# Substitutions in a nanobody directed at PhnB

The target is a PhnB protein from Dyadobacter. Its site comprises a helical stretch and the neighboring strands and loops, and offers nonpolar patches interspersed with polar and charged side chains.

Target sequence: MATRISPYLTFNGNCKQAMQFYKECFGGNLTLETIGDTPFAIEFPHGMHDQVMHAMLTNREFTIMATDFMGSQDFIAANDISIALLFDDQQEIIRCFTKLAAEGKVIYALNDQVNDDLFGVVQDQFDIIWMFNYNIPLAAKHSA

Starting nanobody (VHH): EVQLVESGGGLVQAGGSLRLSCVASGIILRYLLLAWYRQPPGNERDWVATIFRRFIVDADSVKGRFTVSRDNAKNTLYLQMNSLEPEDTATYYCWDADDKIWGQGTLVTVSS

The two are predicted to dock like this:
């Protein structure tokens, strides 16, 4: 078993909404555990019980994990990390780009790089930055 | 100034058809990523279909019933809606991702 890397996203109270949105975009199985679901719920104000302690979205290709809870640390959003989505299906990159862009900010509009290769960048409505890339297979370029 | 104006909504019986139009001014639609969204009463906007250059992608919920198209000469995006169901009742919006422009919306009501 090799070491693996997965995104672990931190949200400021909207992790459930964000992860449900990503399930709609990418498909898969979403599991959520809120503070209210834990044995420690009584130790937190009632208004915090809907905050997500741990969430995991898993599909055939990848896993995304997330939380609303980073202990006592203040939430600070940053722009120095983005998640690259490497597509092998033109319809899927267009579908996912459309869905992630609609309530977000298009940083680079989806465009042809060379021939039918596609590239774009979106900051979504939850401030996560996604880079979209599709490279047309060499065999498909020759079969026209 | 860039504007998108939807039209063609209205009241229709289940099983019926409507064709929505989205007329653009101030931009040329041909090369843009364009989408139709719909917002059912009391709900969030749902993606319906996207056209980008030669590519067309539609949501599973409308596949086979709705067809998106673009008339470059009229600078107009269309949504042909067939076999309408009450669940299709919503305000329909066109969206230009490149310019981040939404239209005003056109209401479609499908009665039983």

All structures here are models, and every effect on binding is a prediction drawn from them. Numbering runs sequentially along each chain, without an antibody scheme. Substitutions are always in the binder, and each variant is built on and compared with the baseline, the best design so far.

## Leucine 33 to methionine

Leu33, in CDR1, rests against target Phe97 and Leu110. Introducing methionine is predicted to lower binding. The variant's placement is uncertain, but a flexible, unbranched chain may fit this nonpolar patch less snugly.

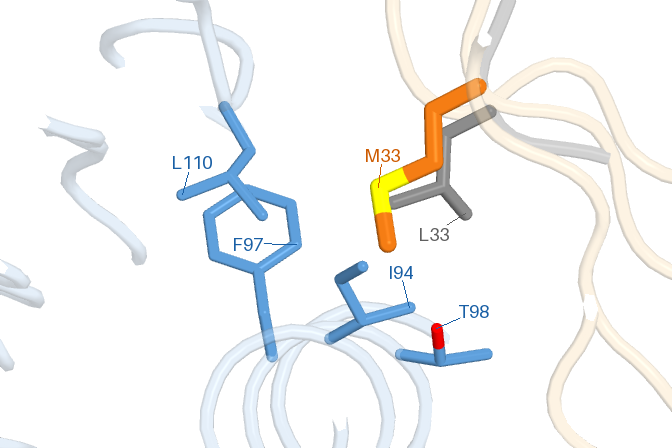
Leucine 33 to methionine near target Phe97 and Leu110, with the old side chain gray, the new one orange and target residues blue. In every panel, a dashed line is a polar contact in that particular model; the description keeps to bonds found in a majority of the models.

## Alanine 35 to leucine

Binder Ala35 only grazes target Thr98. The leucine variant shows a large computed loss in affinity and no reliable binding geometry. There is probably little room for bulk beside the helix.

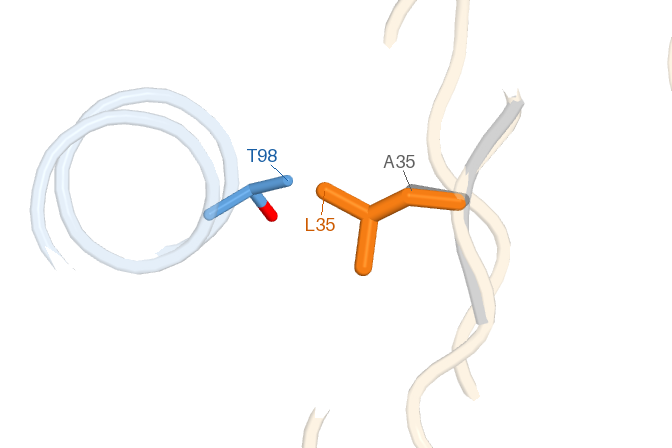
Alanine 35 to leucine near target Thr98, overlaid on the baseline pose.

## Threonine 50 to leucine, phenylalanine 55 to serine

In CDR2, Thr50 contacts target Ile94 and hydrogen-bonds to target Thr98, while Phe55 lies against target Gln90 and Ile94. Modeling indicates that the pair greatly weakens the interface, leaving its arrangement unresolved. Either the lost hydroxyl or the lost ring could be responsible.

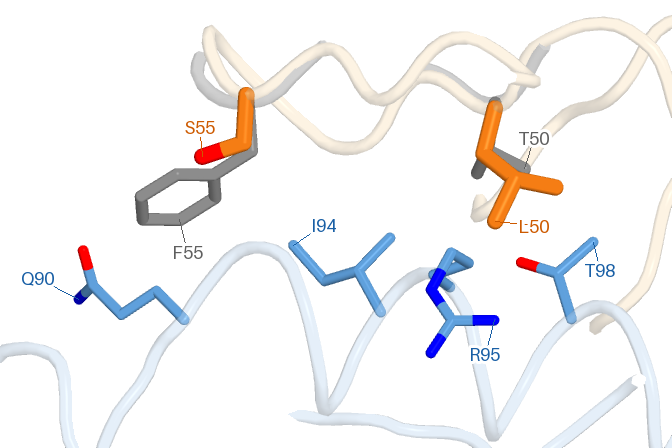
Threonine 50 to leucine and phenylalanine 55 to serine near target Gln90, Ile94 and Thr98, overlaid on the baseline pose.

## Isoleucine 56 to leucine, valine 57 to arginine

Binder Ile56 skims target Gln91, and Val57 nestles against target Gln91, Ile94 and Arg95. These substitutions sharply reduce predicted affinity. No dependable complex emerges, though placing another positive charge beside Arg95 is one plausible cost.

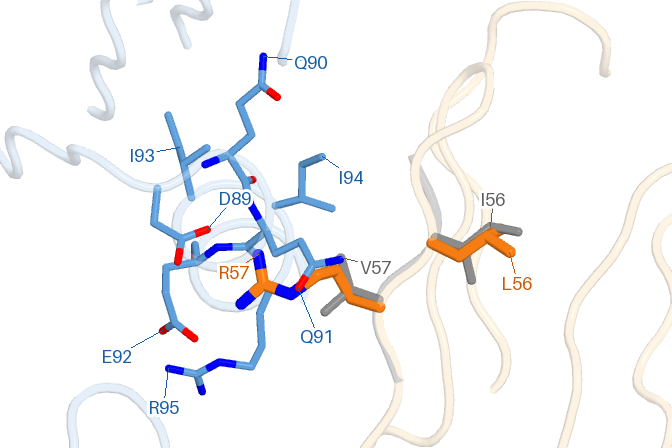
Isoleucine 56 to leucine and valine 57 to arginine near target Gln91, Ile94 and Arg95, overlaid on the baseline pose.

## Alanine 35 to lysine, threonine 50 to valine, alanine 97 to methionine

Binder Ala35 and Thr50 face target Thr98, and binder Ala97, in CDR3, brushes target Val106. This variant is expected to bind far more weakly than the baseline, and its orientation is unclear. Lysine may crowd the helix, and valine cannot make threonine's side-chain hydrogen bond.

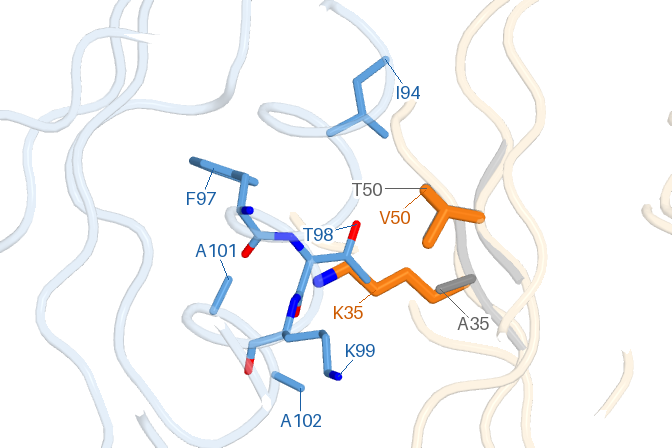
Alanine 35 to lysine and threonine 50 to valine near target Ile94 and Thr98, overlaid on the baseline pose.

## Isoleucine 56 to valine, alanine 97 to tyrosine

Binder Ile56 and Ala97 make only marginal contact, with target Gln91 and Val106 respectively. Changing both decreases predicted affinity. Without a trustworthy model of the complex, the contacts offer no explanation.

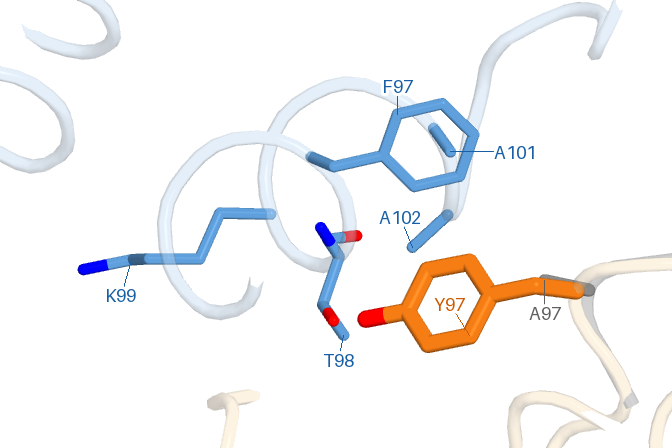
Alanine 97 to tyrosine near target Thr98, Ala101 and Ala102, overlaid on the baseline pose.

## Threonine 50 to leucine, valine 57 to serine

Binder Thr50 and Val57 both touch target Ile94. Introducing leucine and serine is predicted to lower binding substantially. The docking is uncertain, but the pair plausibly sacrifices both the hydrogen bond to target Thr98 and some nonpolar cover on the helix.

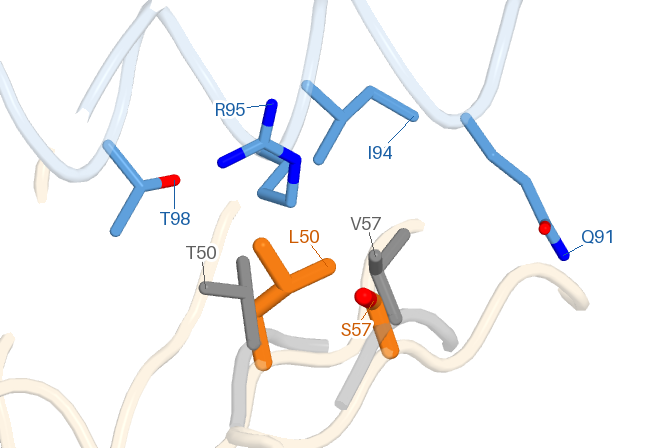
Threonine 50 to leucine and valine 57 to serine near target Ile94, Arg95 and Thr98.

## Arginine 53 to alanine, arginine 54 to glutamine, aspartate 98 to glutamate

Binder Arg53 and Arg54 form salt bridges with target Asp112 and Asp116, respectively, while Asp98 grazes target Ala109. The variant suffers a large computed loss in affinity and cannot be placed reliably. Removing both partners of this acidic patch is a likely contributor.

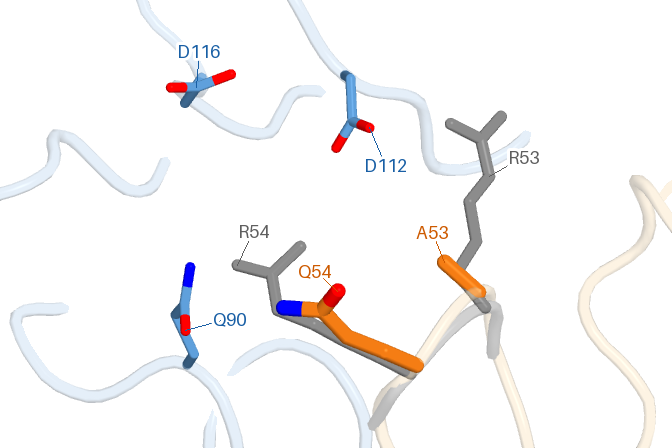
Arginine 53 to alanine and arginine 54 to glutamine near target Asp112 and Asp116.

## Phenylalanine 52 to tryptophan, tryptophan 95 to valine, alanine 97 to tryptophan

Binder Phe52 contacts target Ile94 and Leu110, Trp95 covers target Ala101 and Ala102, and Ala97 brushes target Val106. Modeling indicates a much weaker interface, with no well-defined arrangement. Added bulk at two positions and lost cover at the third could each contribute.

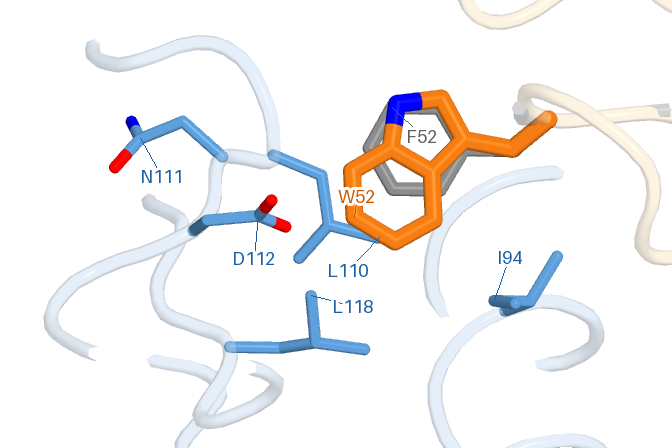
Phenylalanine 52 to tryptophan near target Ile94 and Leu110, overlaid on the baseline pose.

## Phenylalanine 52 to leucine, arginine 53 to asparagine

Binder Phe52 sits against target Ile94 and Leu110, and Arg53 pairs with target Asp112. These substitutions enhance predicted affinity, and the variant becomes the baseline.

Leu52 keeps both nonpolar contacts, and Asn53 hydrogen-bonds to Asp112. Elsewhere, binder Asp98 settles onto target Ala109, while binder Val57 and Lys100 loosen from target Arg95 and Lys105. Smaller side chains may seat CDR2 better, although neither substitution is tested alone.

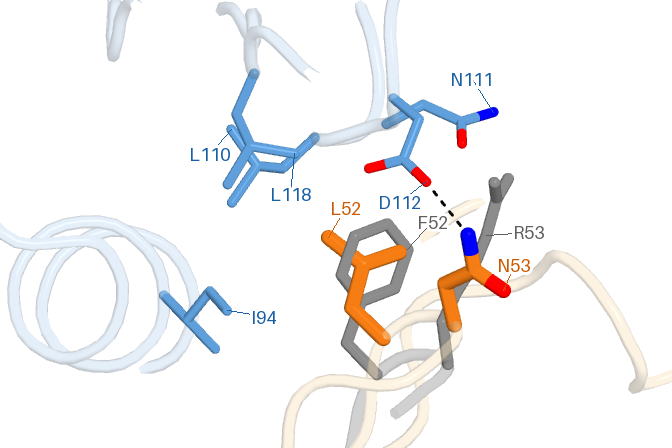
Phenylalanine 52 to leucine and arginine 53 to asparagine near target Ile94, Leu110 and Asp112.

## Threonine 50 to glutamate, leucine 52 to phenylalanine, phenylalanine 55 to tryptophan

Binder Thr50, Leu52 and Phe55 cluster around target Ile94. This variant is expected to bind far more weakly than the baseline. Its geometry is unresolved, but a charge and two larger side chains may overload this nonpolar spot.

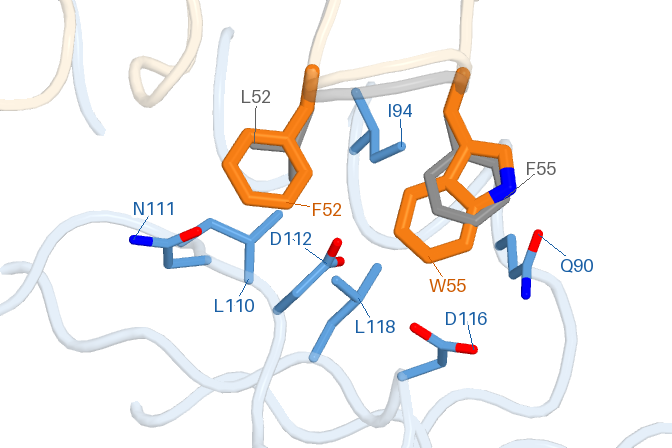
Leucine 52 to phenylalanine and phenylalanine 55 to tryptophan near target Gln90, Ile94 and Leu110, overlaid on the baseline pose.

## Lysine 100 to glutamine

Lys100, in CDR3, now makes only glancing contact with target Lys105. The change to glutamine increases predicted affinity and is carried forward.

Gln100 lies against target Val106 and hydrogen-bonds to its backbone, although binder Leu52 loses contact with target Ile94. The neutral amide probably suits the strand's backbone while avoiding repulsion from Lys105.

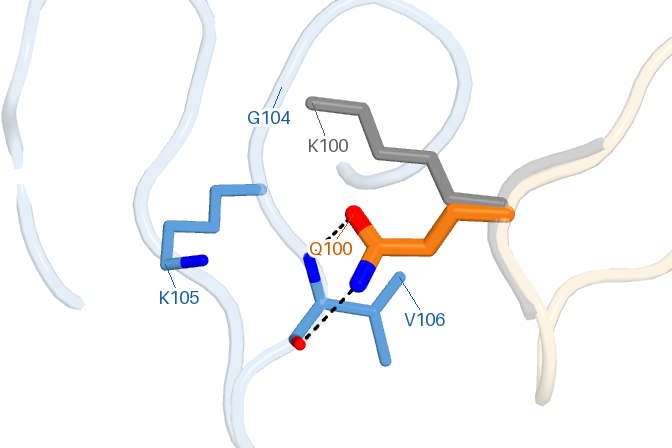
Lysine 100 to glutamine near target Gly104, Lys105 and Val106.

## Asparagine 53 to tyrosine, tryptophan 95 to tyrosine, glutamine 100 to tyrosine

Binder Asn53 and Gln100 hydrogen-bond to target Asp112 and Val106, while Trp95 spans target Thr98, Ala101 and Ala102. Introducing the tyrosines is predicted to lower binding steeply, and no credible complex results. Rigid rings may be unable to reproduce the amides' hydrogen bonds.

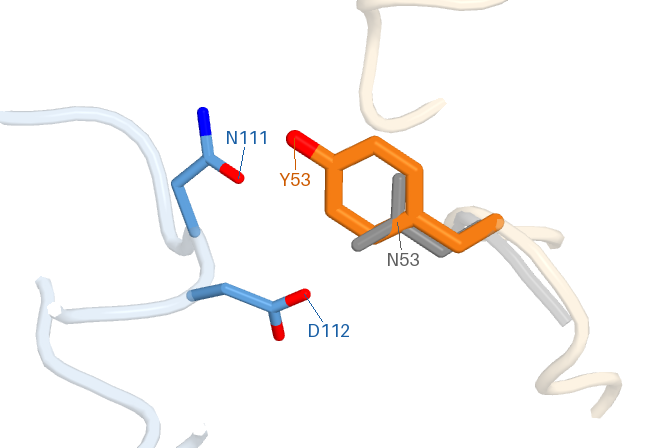
Asparagine 53 to tyrosine near target Asn111 and Asp112, overlaid on the baseline pose.

## Glutamine 100 to glutamate

Binder Gln100 engages both the side chain and the backbone of target Val106. The glutamate variant shows a large computed loss in affinity.

Glu100 retains both interactions and also contacts target Lys105, while binder Trp95 slips off target Thr98. These contacts explain little. The cost may lie in stripping water from a carboxylate, which also lacks glutamine's hydrogen-bond donor.

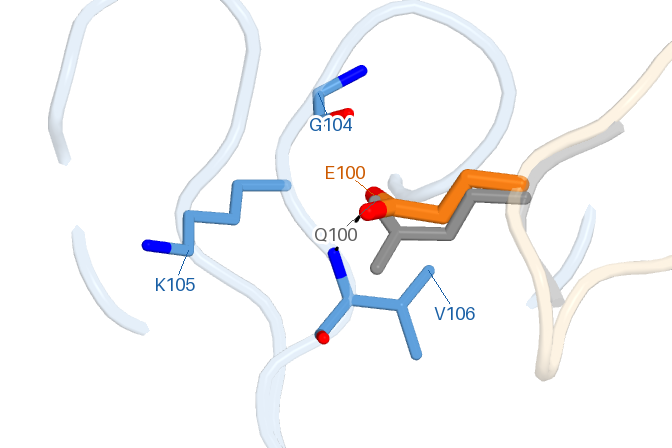
Glutamine 100 to glutamate near target Gly104, Lys105 and Val106.

## Leucine 33 to alanine

Binder Leu33 still occupies the patch formed by target Phe97 and Leu110. Modeling indicates that alanine greatly weakens the interface.

Ala33 makes no persistent contact, and binder Trp102 leaves target Ala102. Binder Tyr31, Leu52 and Gln100 gain contacts, but these apparently cannot offset the vacated nonpolar space.

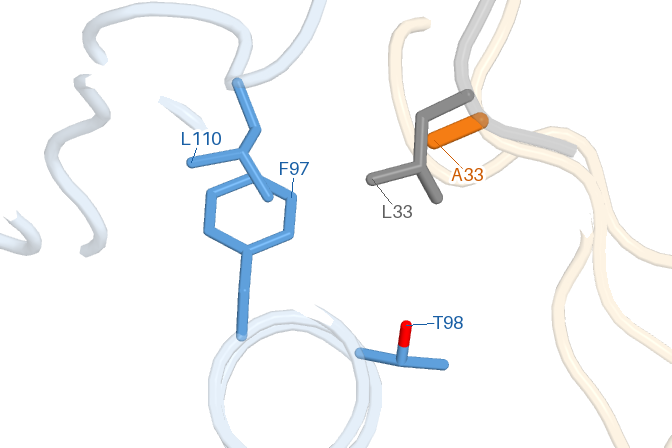
Leucine 33 to alanine near target Phe97, Thr98 and Leu110.

## Tyrosine 31 to phenylalanine, valine 57 to isoleucine, aspartate 98 to lysine

Binder Tyr31 brushes target Asn111, Val57 contacts target Gln91 and Ile94, and Asp98 rests on target Ala109. Together, the substitutions reduce predicted affinity.

Phe31 has no lasting contact, Ile57 additionally reaches target Arg95, and Lys98 stays on Ala109. These small shifts do not account for the loss.

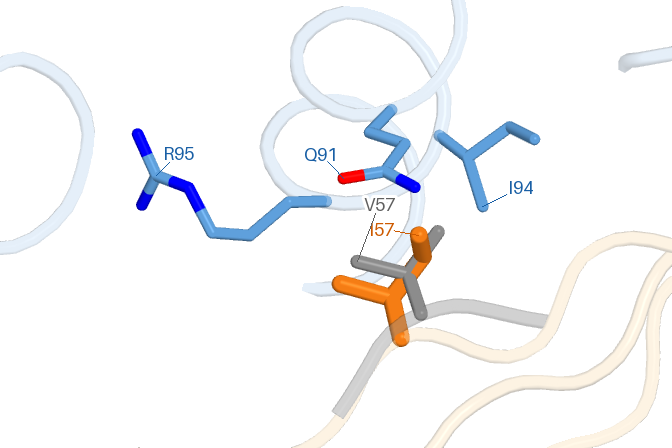
Valine 57 to isoleucine near target Gln91, Ile94 and Arg95.

## Tyrosine 31 to glycine, phenylalanine 55 to arginine, aspartate 98 to glutamine

Binder Tyr31 grazes target Asn111, Phe55 lies on target Gln90 and Ile94, and Asp98 contacts target Ala109. This variant is expected to bind more strongly and becomes the baseline.

Arg55 keeps the ring's contacts, reaches target Leu118, hydrogen-bonds to Gln90 and forms a salt bridge with target Asp112. Its aliphatic stem and charged tip seem suited to this mixed surface. The backbone of Gly31 hydrogen-bonds to Asn111, which binder Leu52 and Asn53 now engage too. Binder Gln100 adds a bond to the backbone of target Gly104, while Gln98 only skims Ala109. The gain cannot be assigned to any one substitution.

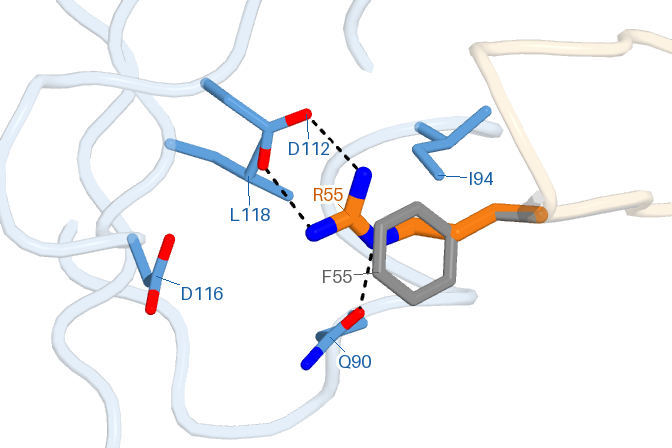
Phenylalanine 55 to arginine near target Gln90, Ile94, Asp112 and Leu118.

## Leucine 33 to histidine

Binder Leu33 remains against target Phe97 and Leu110. The change to histidine sharply decreases predicted affinity.

His33 keeps both contacts and adds a hydrogen bond to target Thr98, but binder Gly31 and Leu52 lose hold of target Asn111, with Leu52 now touching target Leu118. A flat, polar ring probably fits this patch poorly, despite its extra bond.

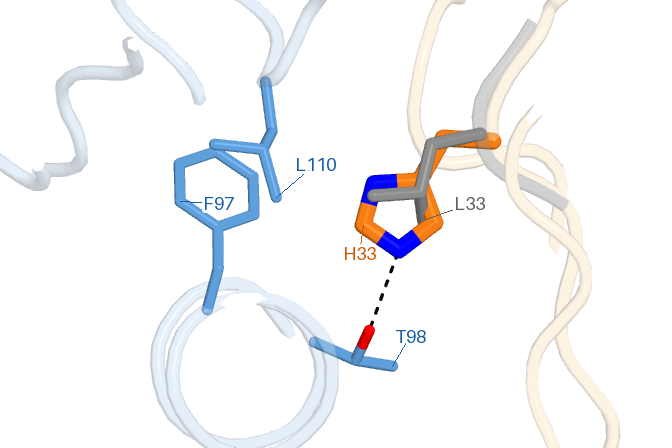
Leucine 33 to histidine near target Phe97, Thr98 and Leu110.

## What the target asks of a binder

The best design carries Gly31, Leu52, Asn53, Arg55, Gln98 and Gln100. It is predicted to bind far better than the starting nanobody, and its interface is modeled with confidence.

Final sequence: EVQLVESGGGLVQAGGSLRLSCVASGIILRGLLLAWYRQPPGNERDWVATILNRRIVDADSVKGRFTVSRDNAKNTLYLQMNSLEPEDTATYYCWDAQDQIWGQGTLVTVSS

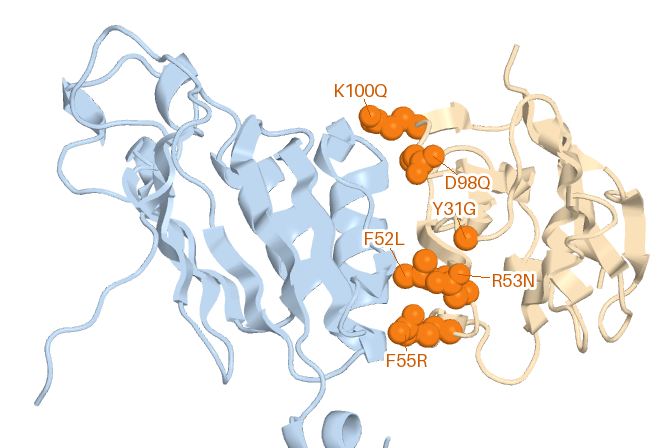
The final complex, with the target pale blue, the binder pale orange and side chains that differ from the start as orange spheres.

The predictions most clearly favor leucine at binder position 33, against target Phe97 and Leu110, and glutamine at 100, along the target backbone at Gly104 and Val106. Methionine, alanine and histidine fare worse at the former, lysine and glutamate at the latter. Position 35 appears to need a small residue.

Combined substitutions give less direct support to Leu52 on target Leu110, Gly31 and Asn53 at target Asn111, and Arg55 reaching from the helix to target Asp112. They also favor keeping binder Thr50, Val57 and Trp95 against the helix. Framework Tyr37, Trp47 and Trp102 cover that helix too, and Arg45 pairs with target Glu103, though none of these four is varied.

The models argue against added bulk at binder positions 35, 50 and 97, and against charge at 100. An extra contact offers no assurance of better predicted binding when the side chain's shape or polarity is mismatched to its surroundings.